# Mutating a minibinder against a Prevotella HEAT repeat protein

The surface this binder covers is formed by two helices and their adjoining loops in a HEAT repeat domain-containing protein from Prevotella. It combines a patch of aliphatic and aromatic side chains with several acidic ones. All structures and binding effects described here come from computation, so however reasonable they look, none is a measurement.

Target sequence: MTAVETACADHWAARLARSHGAAEIDALCVECTGNEGLMNMVYQLMDSDDSRTATNALWLLNHLPKSEDVWLETHRADLIARTVAEEVSGRRRMLLCLVSRLPFGADDVRIDLLNFCFDHALQPRETAACRALCVKLAYELCRHYPELLRELHITLREMMLDPLPPSVASAVMSVKRHLPKTWKV

Starting binder: MSRRLFERFLALIREASKRNPEEASRIEAIFLAFIKASGGSSPEEVKSASDFMQRVVRRAERR

Folding the sequences together gives this model.
């Protein structure tokens, strides 16, 4: 890494560390949008030793417009790996939001992510936001394979045996609309 | 596909067949879906596939 690149990374790290709200993060996001080098540098700042810098880098990436989804896809494998390994609830939610922007075709079933989604959708200690994202993402992973969709259906029935937070219930109902009507609820 | 994953699959099929043919058929179908979808057989993929199929077996045992 060159001296110029290091100075640029240090400058952005300092700006992220002192950002306190959405307006500041949006401004930084606008500045780096369309600039692959800056977006890659912000991506690397998720690994900062300073947790505020790391978390705000992740927050910035969540604000990237849809036009950057092609760039986001270049980090697909790493984003999925980060998501399944993330132990901090707020960071996990933001990573799930990023992964949810990725397309999932018939060849894109990461089984570790599938297990993660099933495990966390069923986990009452997981936040409602993460559980809802996991339900929706599980559908995207399963939808090309009737056998996997049937397992998702059974899991959704299991979830409904107990009261659900409103956002989780909404996600469950949304996914159920895509399932075959012949499957009993 | 790794020999380890295939051996794990055969073990699960054997267990499911003792309960009923529908459970064995479901485990087989899930296994085939994972072969088609993942394309790999790294130790991490084998573990993940085994964990998912075991979820199905454990649910059947509770019935």
């Amino acid at each position: 890494m060159t001296a110029v690149e290091t100075a640029c990374a240090d400058h952005w790290a300092a700006r992220l560390a002192r950002s306190h709200g959405a307006a500041e993060i949006d401004a930084l996001c606008v500045e780096c949008t369309g600039n692959e080098g800056l977006m890659n540098m912000v991506y690397q700042l998720m690994d900062s030793d300073d947790s505020r810098t790391a978390t705000n880098a992740l927050w910035l990436l969540n604000h990237l417009p849809k036009s950057e989804d092609v760039w986001l896809e270049t980090h697909r494998a790493d984003l999925i790996a980060r998501t399944v390994a993330e132990e901090v609830s707020g960071r996990r939610r933001m990573l799930l939001c990023l992964v949810s922007r990725l397309p999932f075709g018939a060849d894109d079933v990461r089984i570790d992510l599938l297990n993660f989604c099933f495990d966390h959708a069923l986990q009452p200690r997981e936040t409602a936001a993460c559980r809802a994202l996991c339900v929706k993402l599980a559908y995207e992973l399963c939808r090309h394979y009737p056998e996997l969709l049937r397992e998702l259906h059974i899991t959704l029935r299991e979830m409904m045996l107990d009261p659900l937070p409103p956002s989780v219930a909404s996600a469950v109902m949304s996914v159920k609309r895509h399932l075959p009507k012949t499957w009993k609820v | 596909m790794s020999r380890r994953l295939f051996e794990r699959f055969l073990a699960l099929i054997r267990e499911a067949s003792k309960r009923n043919p529908e459970e064995a058929s479901r485990i087989e179908a899930i296994f085939l879906a994972f072969i088609k979808a993942s394309g790999g057989s790294s130790p991490e993929e084998v573990k993940s596939a085994s964990d998912f199929m075991q979820r199905v077996v454990r649910r059947a045992e509770r019935r």

The binder has 63 residues, so every residue numbered above 100 belongs to the target. Binder helix 2 sets Phe34 against Ile111, Leu114 and Leu148, while helix 3 sets Phe52 beside it, reaching Phe118. Further along helix 3, Arg55 and Arg59 form salt bridges with Asp119 and Glu151, respectively. Each candidate is made from, and compared with, the best design so far, called the working design.

## Ile13→Arg

Ile13→Arg is predicted to boost binding and enters the working design. Position 13 lies in helix 1, where neither side chain keeps contact with the target. Elsewhere, binder Arg26 loses its salt bridge to Glu151, so the contacts do not explain the gain.

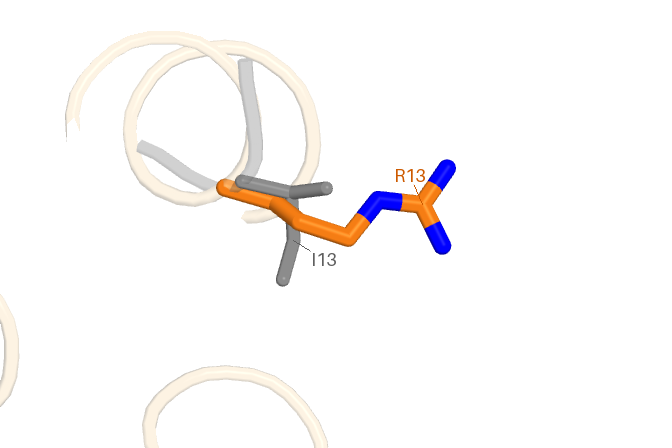
Ile13→Arg, with the old side chain gray and the new one orange; target residues, blue in close-ups, are too distant to appear. Here and below, any dashes link polar atoms that lie close in one sampled model; a bond that most other predictions lack is treated as absent in the text.

## Arg59→His

With Arg59→His, the candidate is a far poorer predicted binder. Arginine pairs with the target's Glu151 and lies against Ile154, whereas the histidine variant has no reliable placement on the target. Histidine is shorter and mostly neutral, so it probably cannot sustain that salt bridge.

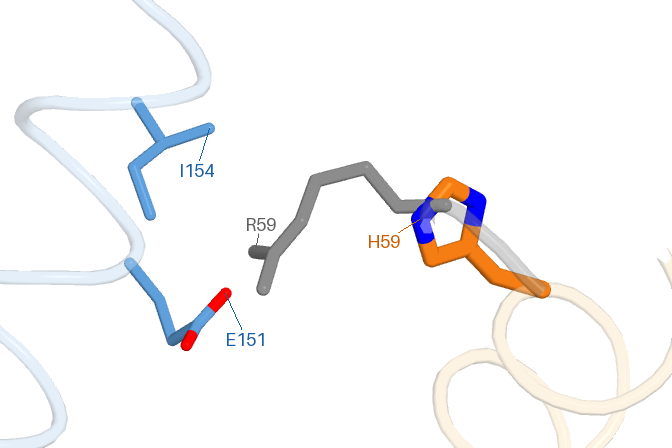
Arg59→His overlaid on the working design's pose, with target Glu151 and Ile154.

## Glu61→Ala

Glu61→Ala comes out ahead in the prediction and is kept. Neither residue at this helix 3 position steadily touches the target. Alanine favors helices and might stabilize the segment carrying Arg59, but the contacts themselves offer no explanation.

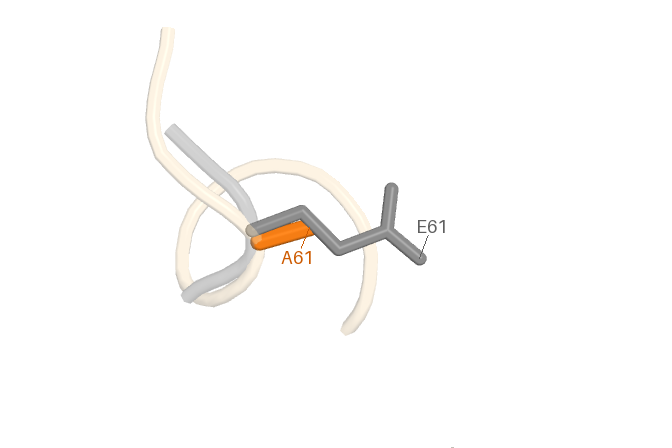
Glu61→Ala, with no target residue near enough to draw.

## Arg55→Lys

Arg55→Lys is predicted to diminish binding sharply. This helix 3 arginine hydrogen-bonds to Asn115, rests on Phe118 and pairs with Asp119. Lysine retains only the salt bridge, and new contacts elsewhere (Ala49 with Ile111, Arg59 with Glu158) do not compensate. The site seems to need arginine's flat, hydrogen-bonding guanidinium group as well as its charge.

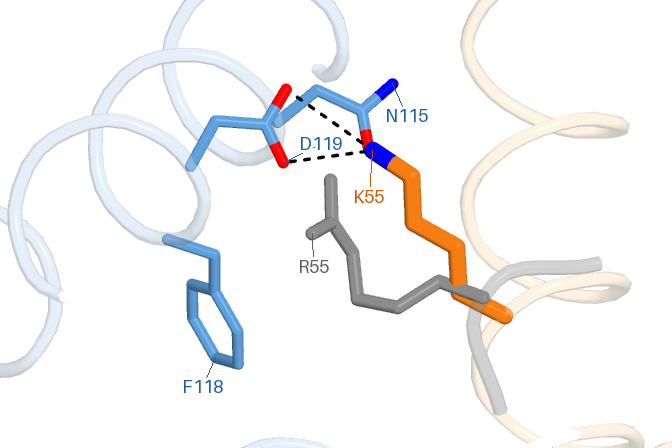
Arg55→Lys beside target Asn115, Phe118 and Asp119.

## Ala29→Leu

Ala29→Leu leaves predicted binding about the same, so alanine stays. Both side chains lean from helix 2 onto the target's Glu147. Leucine finds no new partner, which may be why its extra hydrophobic surface brings no benefit.

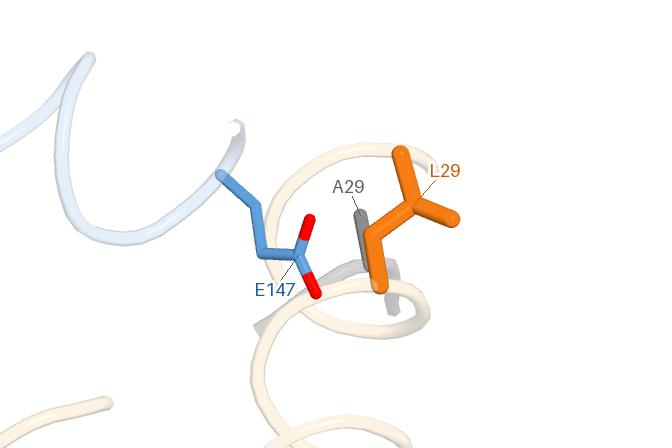
Ala29→Leu next to target Glu147.

## Arg26→Leu + Arg55→Gln

The candidate carrying Arg26→Leu + Arg55→Gln is predicted to bind far worse. No dependable complex emerges. Replacing Arg26 in helix 2 removes a positive charge near the target's Arg150, which could ease repulsion, but neutral glutamine cannot reproduce the salt bridge from Arg55 to Asp119. The earlier lysine result makes position 55 the likelier culprit, though neither mutation is tested alone.

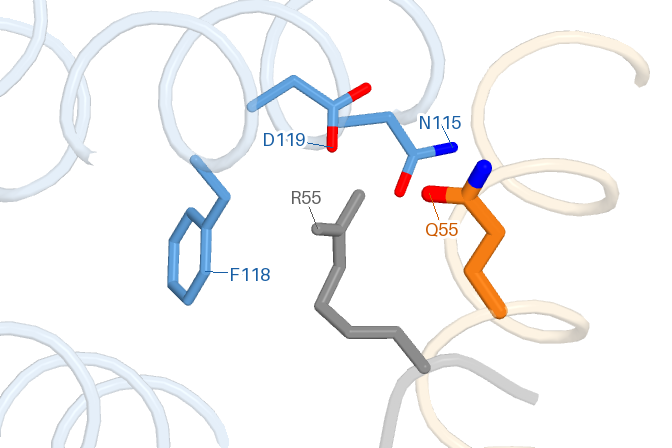
Arg55→Gln overlaid on the working design's pose, with target Asn115, Phe118 and Asp119.

## Phe34→Ala

Phe34→Ala comes out far behind in the prediction. The phenyl ring spans the target's Ile111, Leu114 and Leu148, while alanine reaches only Ile111. Trimming it probably leaves a gap over the hydrophobic center of the site.

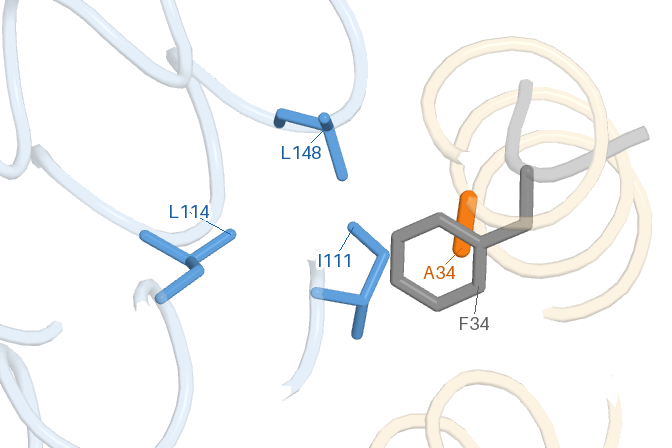
Phe34→Ala with target Ile111, Leu114 and Leu148.

## Ala29→Tyr

Ala29→Tyr makes a much poorer predicted binder. Tyrosine touches Glu147 just as alanine does, and binder Arg59 gains a hydrogen bond to Thr155, so the contacts leave the loss unexplained. Since leucine is tolerated, the larger, rigid ring may be harder to accommodate.

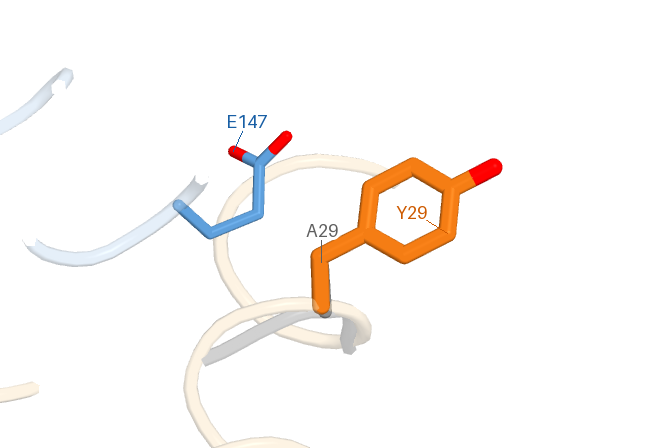
Ala29→Tyr beside target Glu147.

## Phe34→His + Phe52→Tyr

Together, Phe34→His + Phe52→Tyr are predicted to diminish binding greatly. The two phenylalanines share Leu114 and Leu148, and without them the binder cannot be placed with confidence. Both replacements are aromatic but add polar atoms, which are costly to bury without hydrogen-bond partners. Either or both could be responsible.

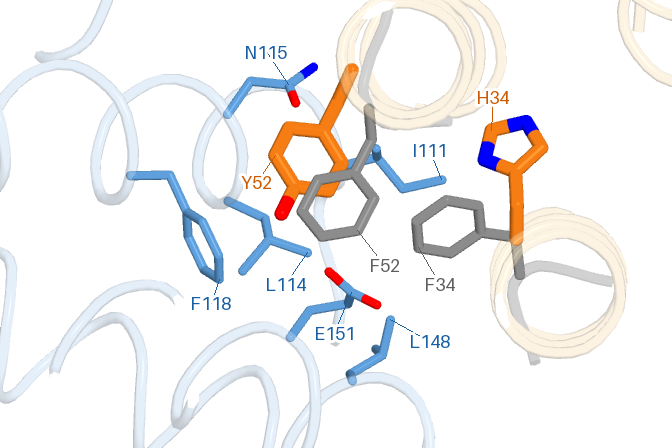
Phe34→His + Phe52→Tyr overlaid on the working design's pose, among target residues including Ile111, Leu114, Phe118 and Leu148.

## Ala49→Glu

With Ala49→Glu, the design is predicted to bind much worse. This helix 3 alanine only grazes the target's Ile111, yet the variant has no convincing bound arrangement. Glutamate may be too large for the space, or poorly suited to a nonpolar neighbor on an already acidic surface.

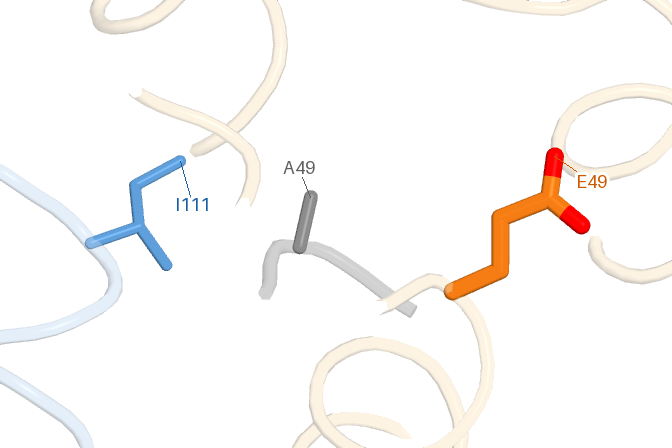
Ala49→Glu overlaid on the working design's pose, near target Ile111.

## Arg26→Lys + Arg59→Val

Arg26→Lys + Arg59→Val falls far behind in the prediction. The binder's position on the target becomes uncertain. Lysine preserves the positive charge that sits near Arg150, while valine cannot replace the salt bridge from Arg59 to Glu151. That loss is a plausible cause, in line with the histidine result, although the pair does not isolate it.

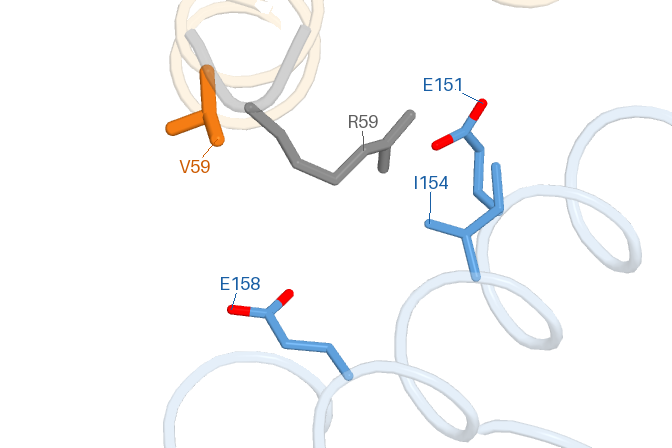
Arg59→Val overlaid on the working design's pose, with target Glu151, Ile154 and Glu158.

## Asp51→Ser + Arg59→Lys

A far poorer predicted binder results from Asp51→Ser + Arg59→Lys. Position 51 in helix 3 merely brushes Asn115 with either residue. Lys59 hydrogen-bonds to Thr155 and pairs with Glu158, giving up arginine's contacts with Glu151 and Ile154. This suggests that one salt bridge cannot simply stand in for another, though serine may also contribute.

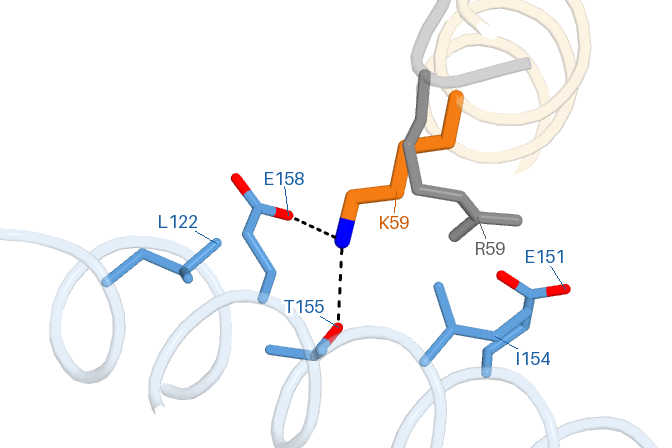
Arg59→Lys with target Leu122, Glu151, Ile154, Thr155 and Glu158.

## Ile30→His + Val56→Lys

Ile30→His + Val56→Lys is predicted to diminish binding severely. Ile30 in helix 2 and Val56 in helix 3 both sit against the target's Glu151, and the variant yields no trustworthy complex. A lysine near glutamate looks attractive, but these positions may need compact nonpolar shapes to let the helices sit close.

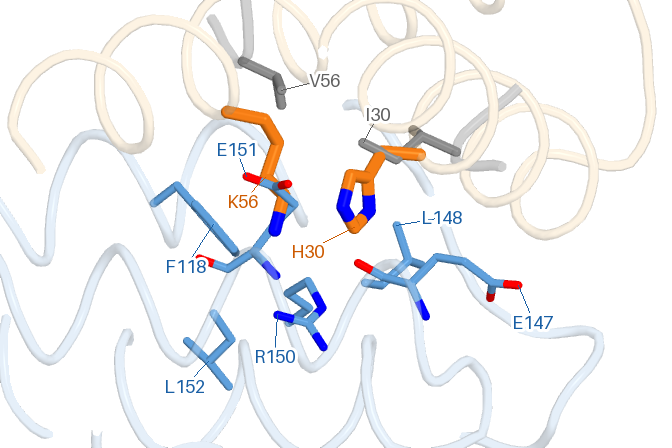
Ile30→His + Val56→Lys overlaid on the working design's pose, with target residues including Phe118, Glu147, Leu148 and Glu151.

## Arg4→Ala + Arg14→Glu

Arg4→Ala + Arg14→Glu gives a better predicted binder, and both mutations are carried forward. These helix 1 positions have no lasting target contact before or after, so the interface does not account for the result. The pair makes the binder more negative, whereas the earlier gains make it more positive, which argues against a simple net-charge rule.

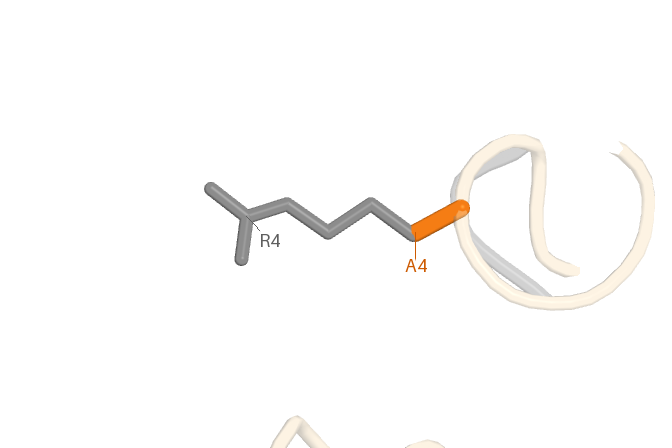
Arg4→Ala, with no target residue within drawing distance.

## Ala33→Pro + Arg59→Val

The prediction puts Ala33→Pro + Arg59→Val far behind. In the working design, Ala33 nestles against Tyr145 and Glu147, and Arg59 engages Glu151 and Ile154. The variant has no well-defined binding mode. Proline may distort helix 2 and valine removes the charge at 59, so either could do the damage.

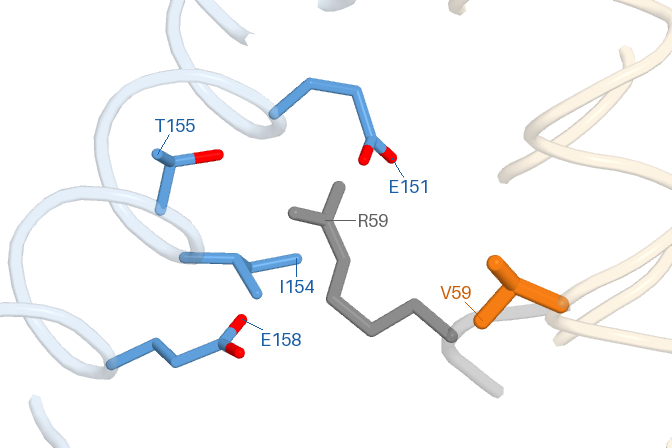
Arg59→Val overlaid on the working design's pose, with target Glu151, Ile154, Thr155 and Glu158.

## Ala37→Ile + Asp51→His

The candidate with Ala37→Ile + Asp51→His is predicted to bind better and becomes the working design. In helix 2, Ile37 keeps alanine's packing against Val109 and Tyr145 and also reaches Ile111, though the backbone hydrogen bond to Tyr145 disappears. His51 rests on Asn115, which aspartate hardly reaches, and hydrogen-bonds to Asp119. Fuller hydrophobic coverage and a polar partner for the target's acid could both help, but their shares cannot be separated.

Other contacts shift too. Arg26 now touches Ile154, Arg59 lies against Glu158, and Phe52 gains a backbone hydrogen bond with Asn115. Meanwhile, Ile30 leaves Glu151, Ala33 leaves Tyr145, and Ser48 leaves Asp112.

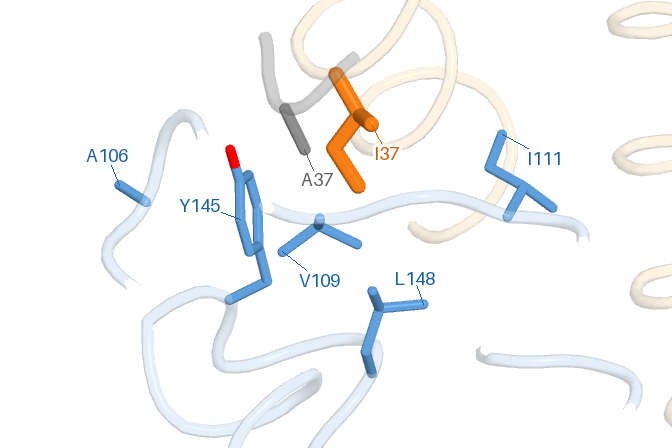
Ala37→Ile with target Ala106, Val109, Ile111, Tyr145 and Leu148.

## Ile30→Lys + Val56→His

Ile30→Lys + Val56→His produces a much poorer predicted binder. Lys30 trades isoleucine's current contact with Leu148 for packing and a salt bridge with Glu151. Where valine rests on Glu151, His56 hydrogen-bonds to both Glu151 and Thr155.

Elsewhere, Ile37 gains Leu148 and Arg26 is no longer near Arg150, but Phe34 loses Leu114 and Ala29 loses Glu147. The new polar bonds probably fail to repay the disturbed packing and the cost of stripping water from these groups.

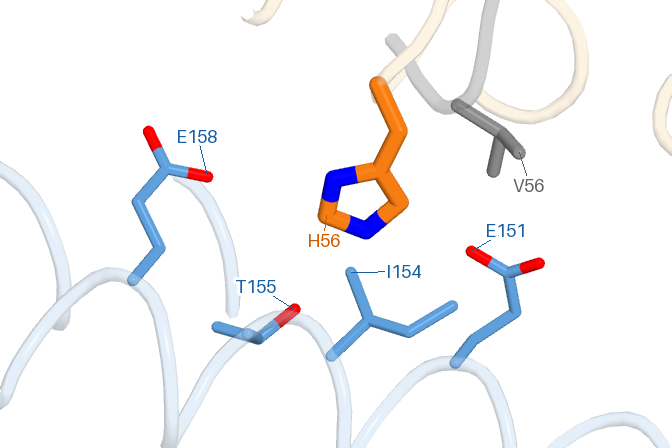
Val56→His beside target Glu151, Ile154, Thr155 and Glu158.

## The final design

The best design overall carries Arg4→Ala + Ile13→Arg + Arg14→Glu + Ala37→Ile + Asp51→His + Glu61→Ala. It is predicted to bind far better than the starting binder, with a confidently modelled interface.

Final sequence: MSRALFERFLALREEASKRNPEEASRIEAIFLAFIKISGGSSPEEVKSASHFMQRVVRRAARR

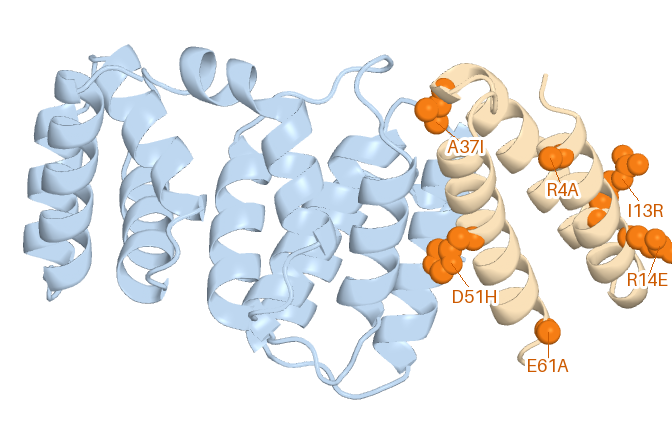
The whole final complex, with the target pale blue, the binder pale orange and side chains that differ from the start as orange spheres.

## What this target wants from a binder

The predictions favor a nonpolar center, with binder Phe34 and Phe52 covering the target's Ile111, Leu114, Phe118 and Leu148. Only Phe34 is tested alone. Beside that center, they favor arginine at 55, for Asn115, Phe118 and Asp119, and at 59, for Glu151, Ile154 and Glu158. Every candidate replacing either arginine falls far behind, even with lysine.

At the edges, Ile37 near Val109, Ile111 and Tyr145 is favored together with His51 near Asn115 and Asp119. Positions away from the interface, in helix 1 and at 61, can also improve predicted binding, for unclear reasons.

The predictions also favor keeping Ile30 and Val56 nonpolar and Ala49 small and uncharged, with alanine or leucine at 29. They argue against shrinking Phe34, making both central rings polar or placing tyrosine at 29, and less certainly against proline at 33. Avoid giving up nonpolar packing merely to add salt bridges or hydrogen bonds around Glu151.